Target, a thioredoxin-like protein from Gymnophiona: MVVREITSEEMFHQVLMMSYGTPVIAIFKASWCGACNSIIPYFHDLSNQFNGFLFLEIDVNKVQVLFDSFGIGLYPTFILFKGGYKRSEFNGADPSRLQAEIENLNNY

Starting binder, a nanobody of 113 residues: QVQLQESGGGLVQPGGSLRLSCAASGTTVSSVFMGWYRQAPGKERELVASITSSGRAYYAESVEGRFTISRDNVKNTLYLQMNSLKPEDTAMYYCRDISKESWGQGTQVTVSS

Co-folded model of the target and the binder:
């Protein structure tokens, strides 16, 4: 499994609880978001490269409650987790920043 | 603005029980993504229990069946009932909104014979 679609708040809780020391990166996106659509193929490519990470897709039209909980107002927004809590957050479709953030958390 | 105050920790023998409390101000515990975390000496902090906005609870495998997360929306307080405590449960325990970056002081739980 390279990229996992989160379909409920409950599923997200389960993923974080089950991940323990496995690093997680989630893209908070919308289907109408051009920047989201432009970086998603690269996000999938990274999921094949960093197979020790859990890569999650979270769509505002499917799981609005998570966007409210994390205060997401810009798309795309990426949040990285380890140990079940947020380690970093950034927004924008910047492939080099996305890779750098993943590499940083992967080493830690 | 959000303030979370943990309490209820202490020294207890193996097999004992404790109930942790987390009093919240500046937010409502039912409208945010709440969890209990712990950090043992020399280890990273880990999520041990979480509760969704609808009140559904999830637990780490190591505590499943022994710990119960709950909340009292009238008192705006989160709880962690810890039963059948083991020495490996020894840690500093924190409550927090899962989406936030800062940690409070926590409450120490020590399980020792």
């Amino acid at each position: 499994m390279v990229v996992r679609e989160i379909t409920s708040e409950e599923m997200f809780h389960q993923v974080l609880m089950m991940s323990y020391g496995t690093p997680v990166i989630a893209i908070f996106k919308a289907s109408w978001c051009g920047a989201c659509n432009s970086i998603i193929p690269y996000f999938h490519d990274l999921s094949n490269q960093f197979n020790g990470f859990l890569f999650l897709e979270i769509d505002v039209n499917k799981v609005q409650v998570l966007f409210d909980s994390f205060g997401i107002g810009l798309y795309p927004t990426f949040i990285l987790f380890k140990g079940g809590y947020k380690r970093s957050e950034f927004n924008g479709a910047d492939p080099s920043r996305l890779q750098a953030e993943i590499e940083n958390l992967n080493n830690y | 603005q959000v303030q979370l105050q943990e309490s209820g920790g202490g020294l207890v023998q193996p097999g004992g029980s404790l109930r942790l409390s987390c009093a919240a101000s500046g937010t409502t515990v039912s409208s945010v993504f709440m969890g209990w975390y712990r950090q043992a000496p020399g280890k990273e902090r880990e999520l041990v229990a979480s509760i969704t906005s609808s009140g559904r609870a999830y637990y780490a495998e190591s505590v499943e069946g022994r710990f119960t997360i709950s909340r009292d929306n009238v008192k705006n307080t989160l709880y962690l009932q810890m039963n059948s405590l083991k020495p490996e449960d020894t840690a500093m325990y924190y409550c927090r909104d899962i989406s936030k970056e800062s940690w409070g002081q926590g409450t120490q739980v020590t399980v020792s014979s």

The site spans helical target residues from Glu9 to Met17, along with Val65, Ser69 and Phe70, and a loop and strand running from Gly83 to Arg87. The nanobody meets it with all three CDR loops and part of its framework. Numbering is sequential along each chain, not by an antibody scheme. All structures and effects on binding here are computed, not measured. Each round modifies the template, the best design so far, and is compared with it.

Round 1 puts threonine in place of Ser53, a CDR2 residue that hydrogen-bonds to the target's Glu9 through both backbone and side chain. Predicted affinity is essentially unchanged, and the template stays. Thr53 keeps only the backbone bond, which suggests that the side-chain bond matters little here.

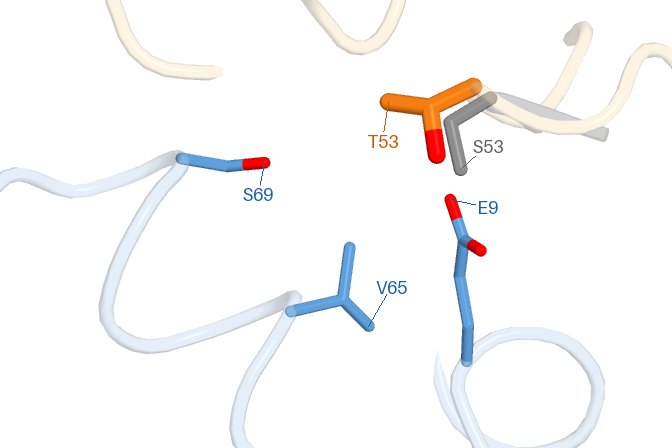
Threonine in place of Ser53 near Glu9, Val65 and Ser69, with the old side chain gray, the new one orange and target residues blue. The close-ups each come from a single predicted structure, whose polar contacts are dashed; the text goes by what most predictions agree on, which may be fewer bonds.

Round 2 makes three CDR2 replacements: serine in place of Ile51, lysine in place of Thr52 and threonine in place of Tyr58. Ile51 grazes the target's His13, Thr52 lies against Glu9 and His13, and Tyr58 covers Glu10, His13 and Gln14. The result is a large predicted loss. No reliable complex emerges, so there are no new contacts to read. Lysine may be too long for position 52 despite the acidic residues nearby, but any of the three could be responsible.

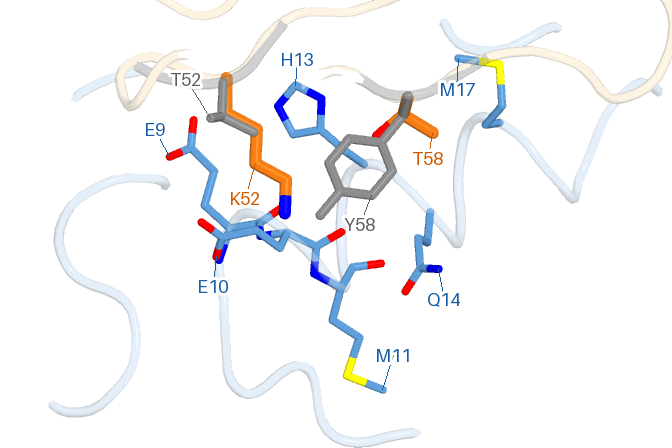
Thr58 and Lys52, overlaid on the template's pose, near target residues Glu9, Glu10, His13 and Gln14.

Round 3 tries phenylalanine alone in place of Ile51, with its marginal contact to the target's His13. Predicted affinity is far lower, and the binder has no well-defined placement. So slight a contact cannot explain this. Position 51 usually points into a nanobody's core, where an aromatic ring might displace CDR2.

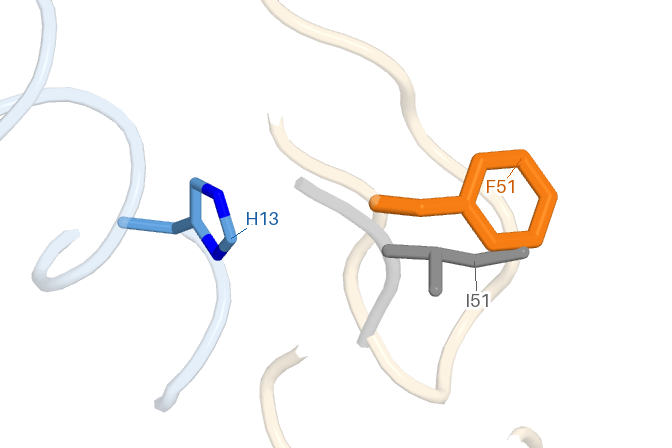
Phenylalanine in place of Ile51, with the target's His13.

Round 4 combines threonine in place of Ser31, threonine in place of Ser53 and valine in place of Tyr58. Ser31, in CDR1, has no consistent partner, while Ser53 bonds to the target's Glu9 and Tyr58 rests on Glu10, His13 and Gln14. The set is predicted to improve binding and becomes the template.

Thr31 brushes the target's Ser69, Thr53 keeps both bonds while packing against Glu9 and Val65, and Val58 reaches His13, Gln14 and Met17. The binder's Arg56 also gains a salt bridge to Glu10, and its Ala60 meets Met17. A compact hydrophobic residue at 58 may let CDR2 settle against the helix, though its contribution is not isolated.

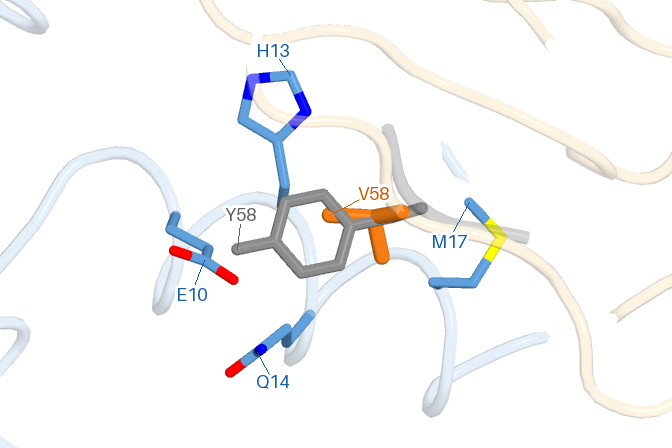
Valine in place of Tyr58, with target residues Glu10, His13, Gln14 and Met17.

Round 5 introduces arginine in place of Thr52, histidine in place of Arg56 and serine in place of Arg96. Thr52 sits against the target's Glu9, Glu10 and His13, Arg56 pairs with Glu10, and Arg96 in CDR3 just reaches Tyr85. A large predicted loss follows, with no dependable binding geometry. Another long, basic residue at 52 may crowd the helix, although removing the salt bridge could also contribute.

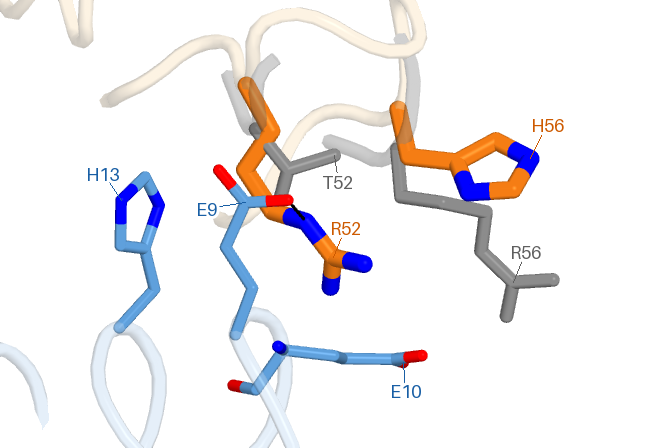
Arg52 and His56 beside target residues Glu9, Glu10 and His13.

Round 6 has lysine in place of Thr52, tryptophan in place of Tyr59 and glutamine in place of Glu101. Thr52 contacts the same three target residues, Tyr59 skims Met17, and Glu101 in CDR3 leans on Lys86. Predicted affinity drops sharply, and the complex is too uncertain to interpret. The lengthened side chain at 52 is again a suspect, alongside the bulk at 59 and the charge removed beside Lys86.

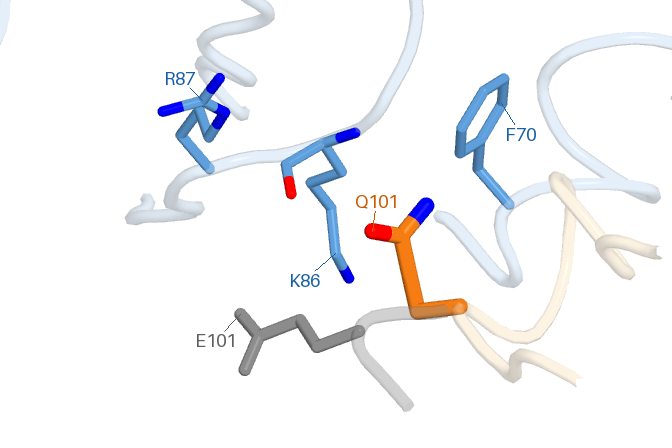
Glutamine in place of Glu101, overlaid on the template's pose, with target residues Phe70, Lys86 and Arg87.

Round 7 places glutamine at Ser50 and histidine at both Thr53 and Val58. Ser50 hydrogen-bonds to the target's His13, Thr53 holds Glu9 and touches Val65, and Val58 meets His13, Gln14 and Met17. These replacements are predicted to impair binding severely, leaving no credible pose. All three enlarge side chains facing the target, so crowding is plausible.

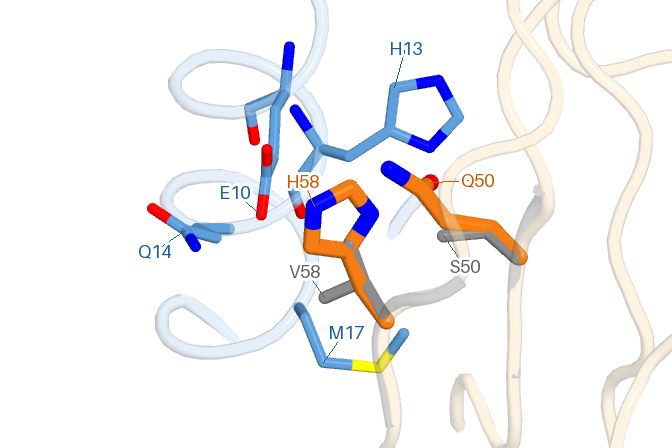
His58 and Gln50, overlaid on the template's pose, with target residues Glu10, His13, Gln14 and Met17.

Round 8 uses isoleucine in place of Thr28, glycine in place of Ala57 and aspartate in place of Glu101. Only Glu101 has a steady target partner, Lys86. The outcome is a large predicted gain, and all three enter the template.

Ile28 and Gly57 still make no lasting contact, Asp101 only grazes the target's Lys86, and the binder's Thr31 gains a backbone hydrogen bond to Ser69. These contacts hardly account for the size of the effect. A change in the preferred shapes of the loops is one possibility.

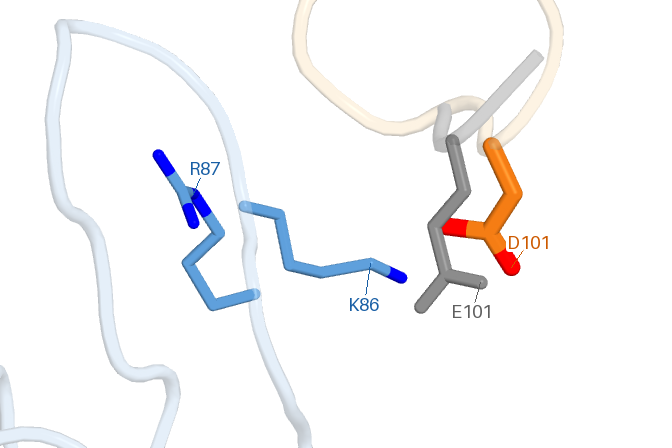
Aspartate in place of Glu101, with target residues Lys86 and Arg87.

Round 9 brings leucine in place of Ile51 and alanine in place of both Arg56 and Ile98. Ile51 lightly touches the target's His13, Arg56 forms the salt bridge to Glu10, and Ile98 in CDR3 nestles among Phe70, Phe81, Gly84 and Tyr85. Predicted affinity is higher, making this the template.

Leu51 and Ala56 make only faint contact, so the Glu10 salt bridge appears dispensable. Ala98 forms a backbone-to-backbone hydrogen bond with the target's Lys86, and the binder's Leu47 gains packing against Gly84. A smaller residue at 98 may let CDR3 approach the strand more closely.

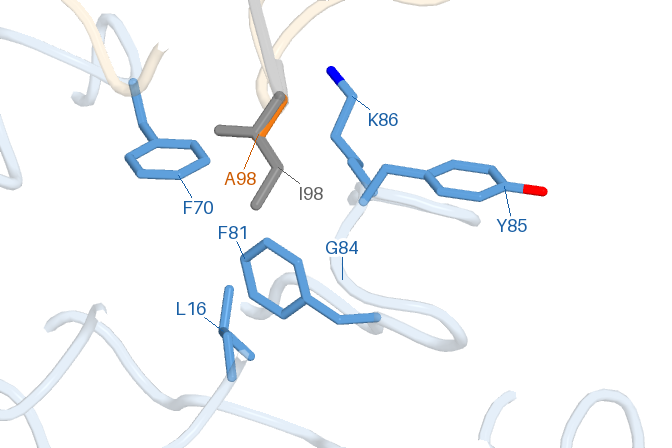
Alanine in place of Ile98, with target residues including Phe70, Phe81, Tyr85 and Lys86.

Round 10 tests only histidine in place of Arg96, which now lies against the target's Tyr85. This gives a predicted gain and is carried forward. His96 scarcely reaches Tyr85, and the binder's Ala98 loses its backbone bond to Lys86, so the contacts offer no explanation. Removing a positive charge near the target's Lys86 and Arg87 might reduce repulsion.

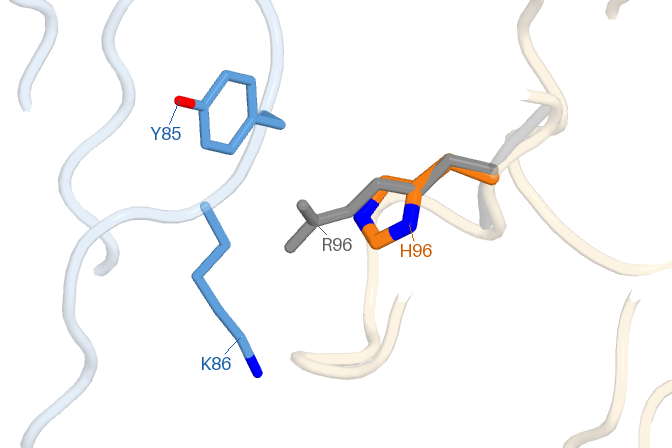
Histidine in place of Arg96, with target residues Tyr85 and Lys86.

Round 11 sets lysine in place of Thr53, tyrosine in place of Val58 and isoleucine in place of Ala98. In the template, Thr53 engages the target's Glu9 and Val65, Val58 touches His13, Gln14 and Met17, and Ala98 rests on Phe70. Predicted affinity is lower.

Lys53 retains only the backbone bond to Glu9, Tyr58 trades Met17 for Glu10, and Ile98 adds Phe81. Elsewhere, the binder's Thr31, Phe33 and Thr52 lose their contacts with Ser69, Phe70 and Glu10, respectively. Together, the larger side chains may nudge the binder out of position.

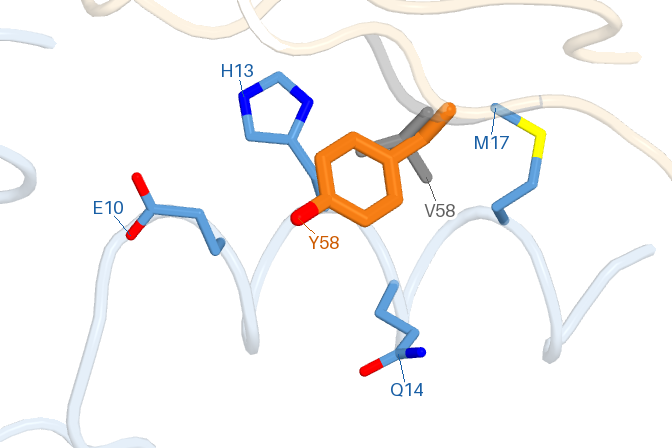
Tyrosine in place of Val58, with target residues Glu10, His13, Gln14 and Met17.

Round 12 examines valine in place of Thr31, threonine in place of Phe33 and glutamate in place of Tyr59. Thr31 bonds through its backbone to the target's Ser69, Phe33 in CDR1 fits among Phe12, His13, Leu16 and Phe70, and Tyr59 brushes Met17. The predicted loss is large, and no convincing complex forms. Threonine probably cannot cover the largely hydrophobic patch that the ring occupies, though the other replacements may share the blame.

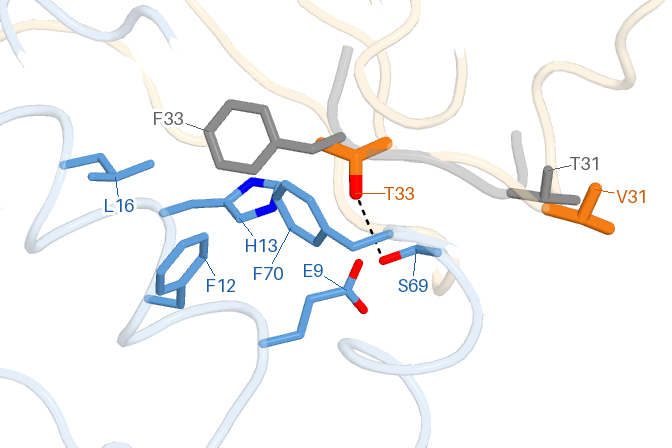
Thr33 and Val31, with target residues including Phe12, His13, Leu16, Ser69 and Phe70.

Round 13 takes glutamine in place of Ser50, arginine in place of Thr53 and aspartate in place of Tyr59. The old residues contact the target at His13, at Glu9 and Val65, and faintly at Met17, respectively. Binding is predicted to be much weaker, with the binder's position unresolved. Gln50 is shared with round 7, hinting at limited room beside His13, but both rounds also enlarge residue 53.

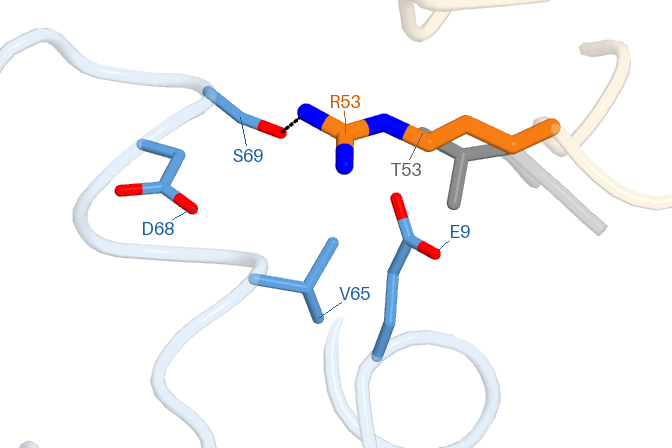
Arginine in place of Thr53, with target residues Glu9, Val65, Asp68 and Ser69.

Round 14 puts leucine in place of both Phe33 and Ser54, and asparagine in place of Ala98. Phe33 occupies its hydrophobic patch, Ser54 skims the target's Glu9, and Ala98 touches Phe70. Predicted affinity falls a long way.

Leu33 keeps the target's Phe12, His13 and Phe70 but misses Leu16, and Leu54 remains peripheral. Asn98 leaves Phe70, packs against Tyr85 and hydrogen-bonds to the backbone of Gly84 and Lys86. The added polar bonds may be poor compensation for thinner hydrophobic packing.

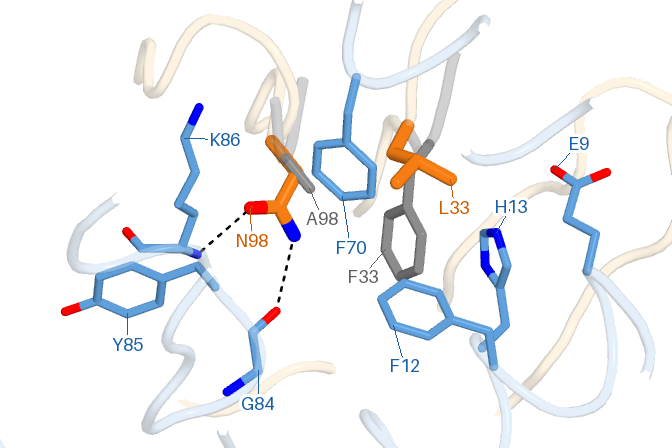
Leu33 and Asn98, with target residues including Phe12, His13, Phe70, Gly84 and Lys86.

Round 15 tries isoleucine in place of Phe33, alanine in place of Thr53 and glutamine in place of Ser99. Phe33 and Thr53 have their usual partners, while Ser99 in CDR3 touches the target's Phe70 and bonds through its backbone to Lys86. The combination is predicted to impair binding greatly.

Ile33 contacts the target's His13, Ser69 and Phe70 but gives up Phe12 and Leu16. Ala53 keeps only its backbone bond, and Gln99 turns to Ser69 and the backbone of Asp68. The binder's Glu46 picks up Tyr20, while Thr31 loses Ser69 and Thr52 loses Glu10. Such scattered changes suggest a shift of the whole interface.

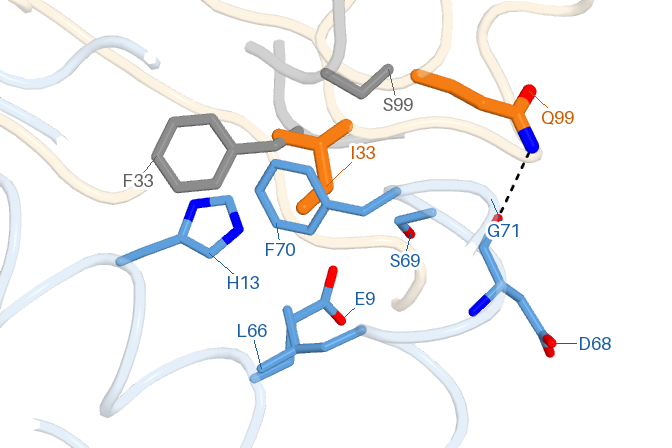
Ile33 and Gln99, with target residues including His13, Asp68, Ser69 and Phe70.

Round 16 combines aspartate in place of Thr31, leucine in place of Phe33 and alanine in place of Val58. Thr31 bonds to the target's Ser69, Phe33 spans Phe12, His13, Leu16 and Phe70, and Val58 covers His13, Gln14 and Met17. A large predicted loss results, without a trustworthy pose. Shrinking the hydrophobic side chains on both sides of His13 may leave too little to seat the binder.

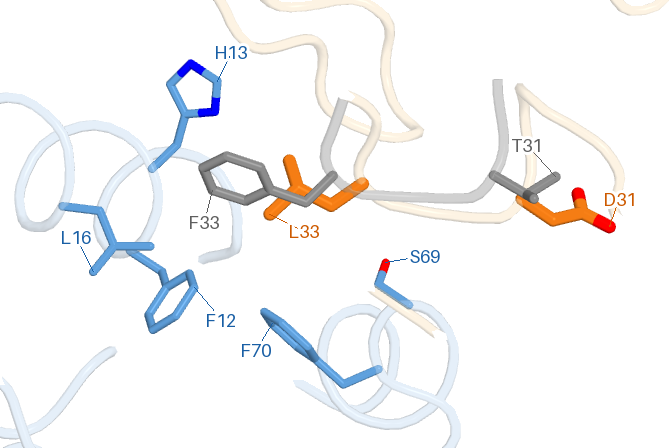
Leu33 and Asp31, with target residues Phe12, His13, Leu16, Ser69 and Phe70.

Round 17 has alanine in place of Val32, tyrosine in place of Val58 and glutamate in place of Asp101. Val32 grazes the target's Ser69, Val58 contacts His13, Gln14 and Met17, and Asp101 by now forms a salt bridge with Lys86. Predicted affinity stays about level, so the template is retained.

Ala32 remains marginal, Tyr58 again exchanges Met17 for Glu10, and Glu101 only brushes Lys86. The binder's Ser54 gains a hydrogen bond to the target's Glu10 as Thr52 loses contact with it. These changes may offset one another, and neither Val58 nor Asp101 appears essential.

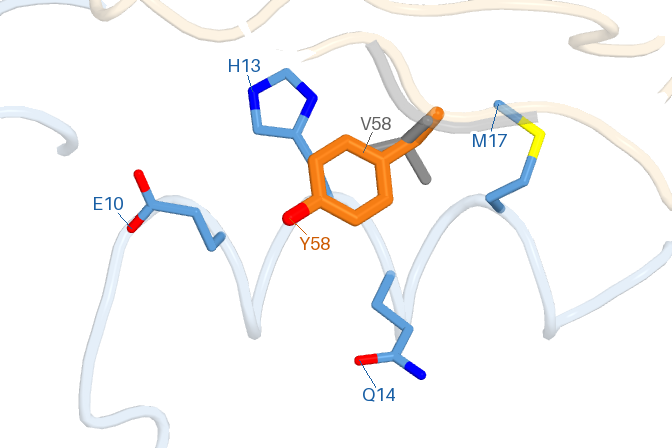
Tyrosine in place of Val58, shown with the target's Glu10, His13, Gln14 and Met17.

The best design is the template from round 10: QVQLQESGGGLVQPGGSLRLSCAASGTIVSTVFMGWYRQAPGKERELVASLTTSGAGVYAESVEGRFTISRDNVKNTLYLQMNSLKPEDTAMYYCHDASKDSWGQGTQVTVSS

It carries the replacements from rounds 4, 8, 9 and 10. Its predicted affinity is far higher than that of the starting nanobody, and its interface is modelled with confidence.

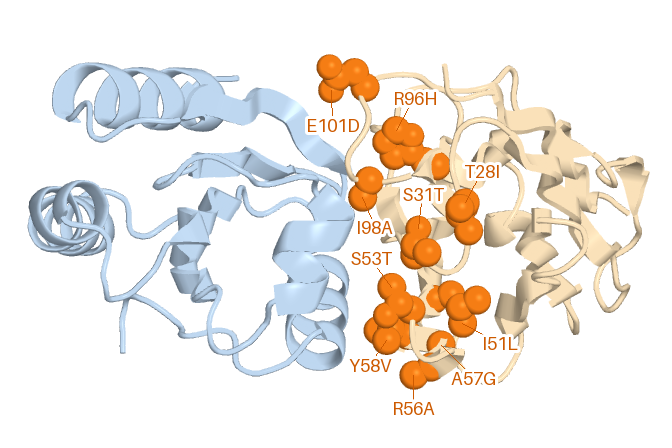
The final complex, with the target pale blue, the binder pale orange and side chains that differ from the start as orange spheres.

Against this target, the predictions favor an aromatic ring at binder position 33, covering the target's Phe12, His13, Leu16 and Phe70. Every variant lacking it shows a large predicted loss, although each carries other replacements too. In CDR2, they favor small polar residues: Ser50 bonding to His13, Thr52 against the helix, and threonine or serine at 53 bonding to Glu9. Position 58 accepts valine or tyrosine over His13 and Gln14, and position 51 accepts leucine or isoleucine.

In CDR3, the favored pattern is histidine over arginine at 96, small residues at 98 and 99 beside the target's Phe70, and an acidic residue at 101 near Lys86. The backbone of the binder's Thr31 bonds to Ser69, while framework residues Tyr37, Arg45, Leu47 and Trp103 hold the target's Gly83 to Tyr85 and are never varied.

The predictions argue against phenylalanine at 51 and, less directly, against larger side chains at 50, 52 and 53, even basic ones that might seem to suit the target's glutamates. Overall, they favor a close fit around the target's His13 and Phe70 over added charge or extra hydrogen bonds.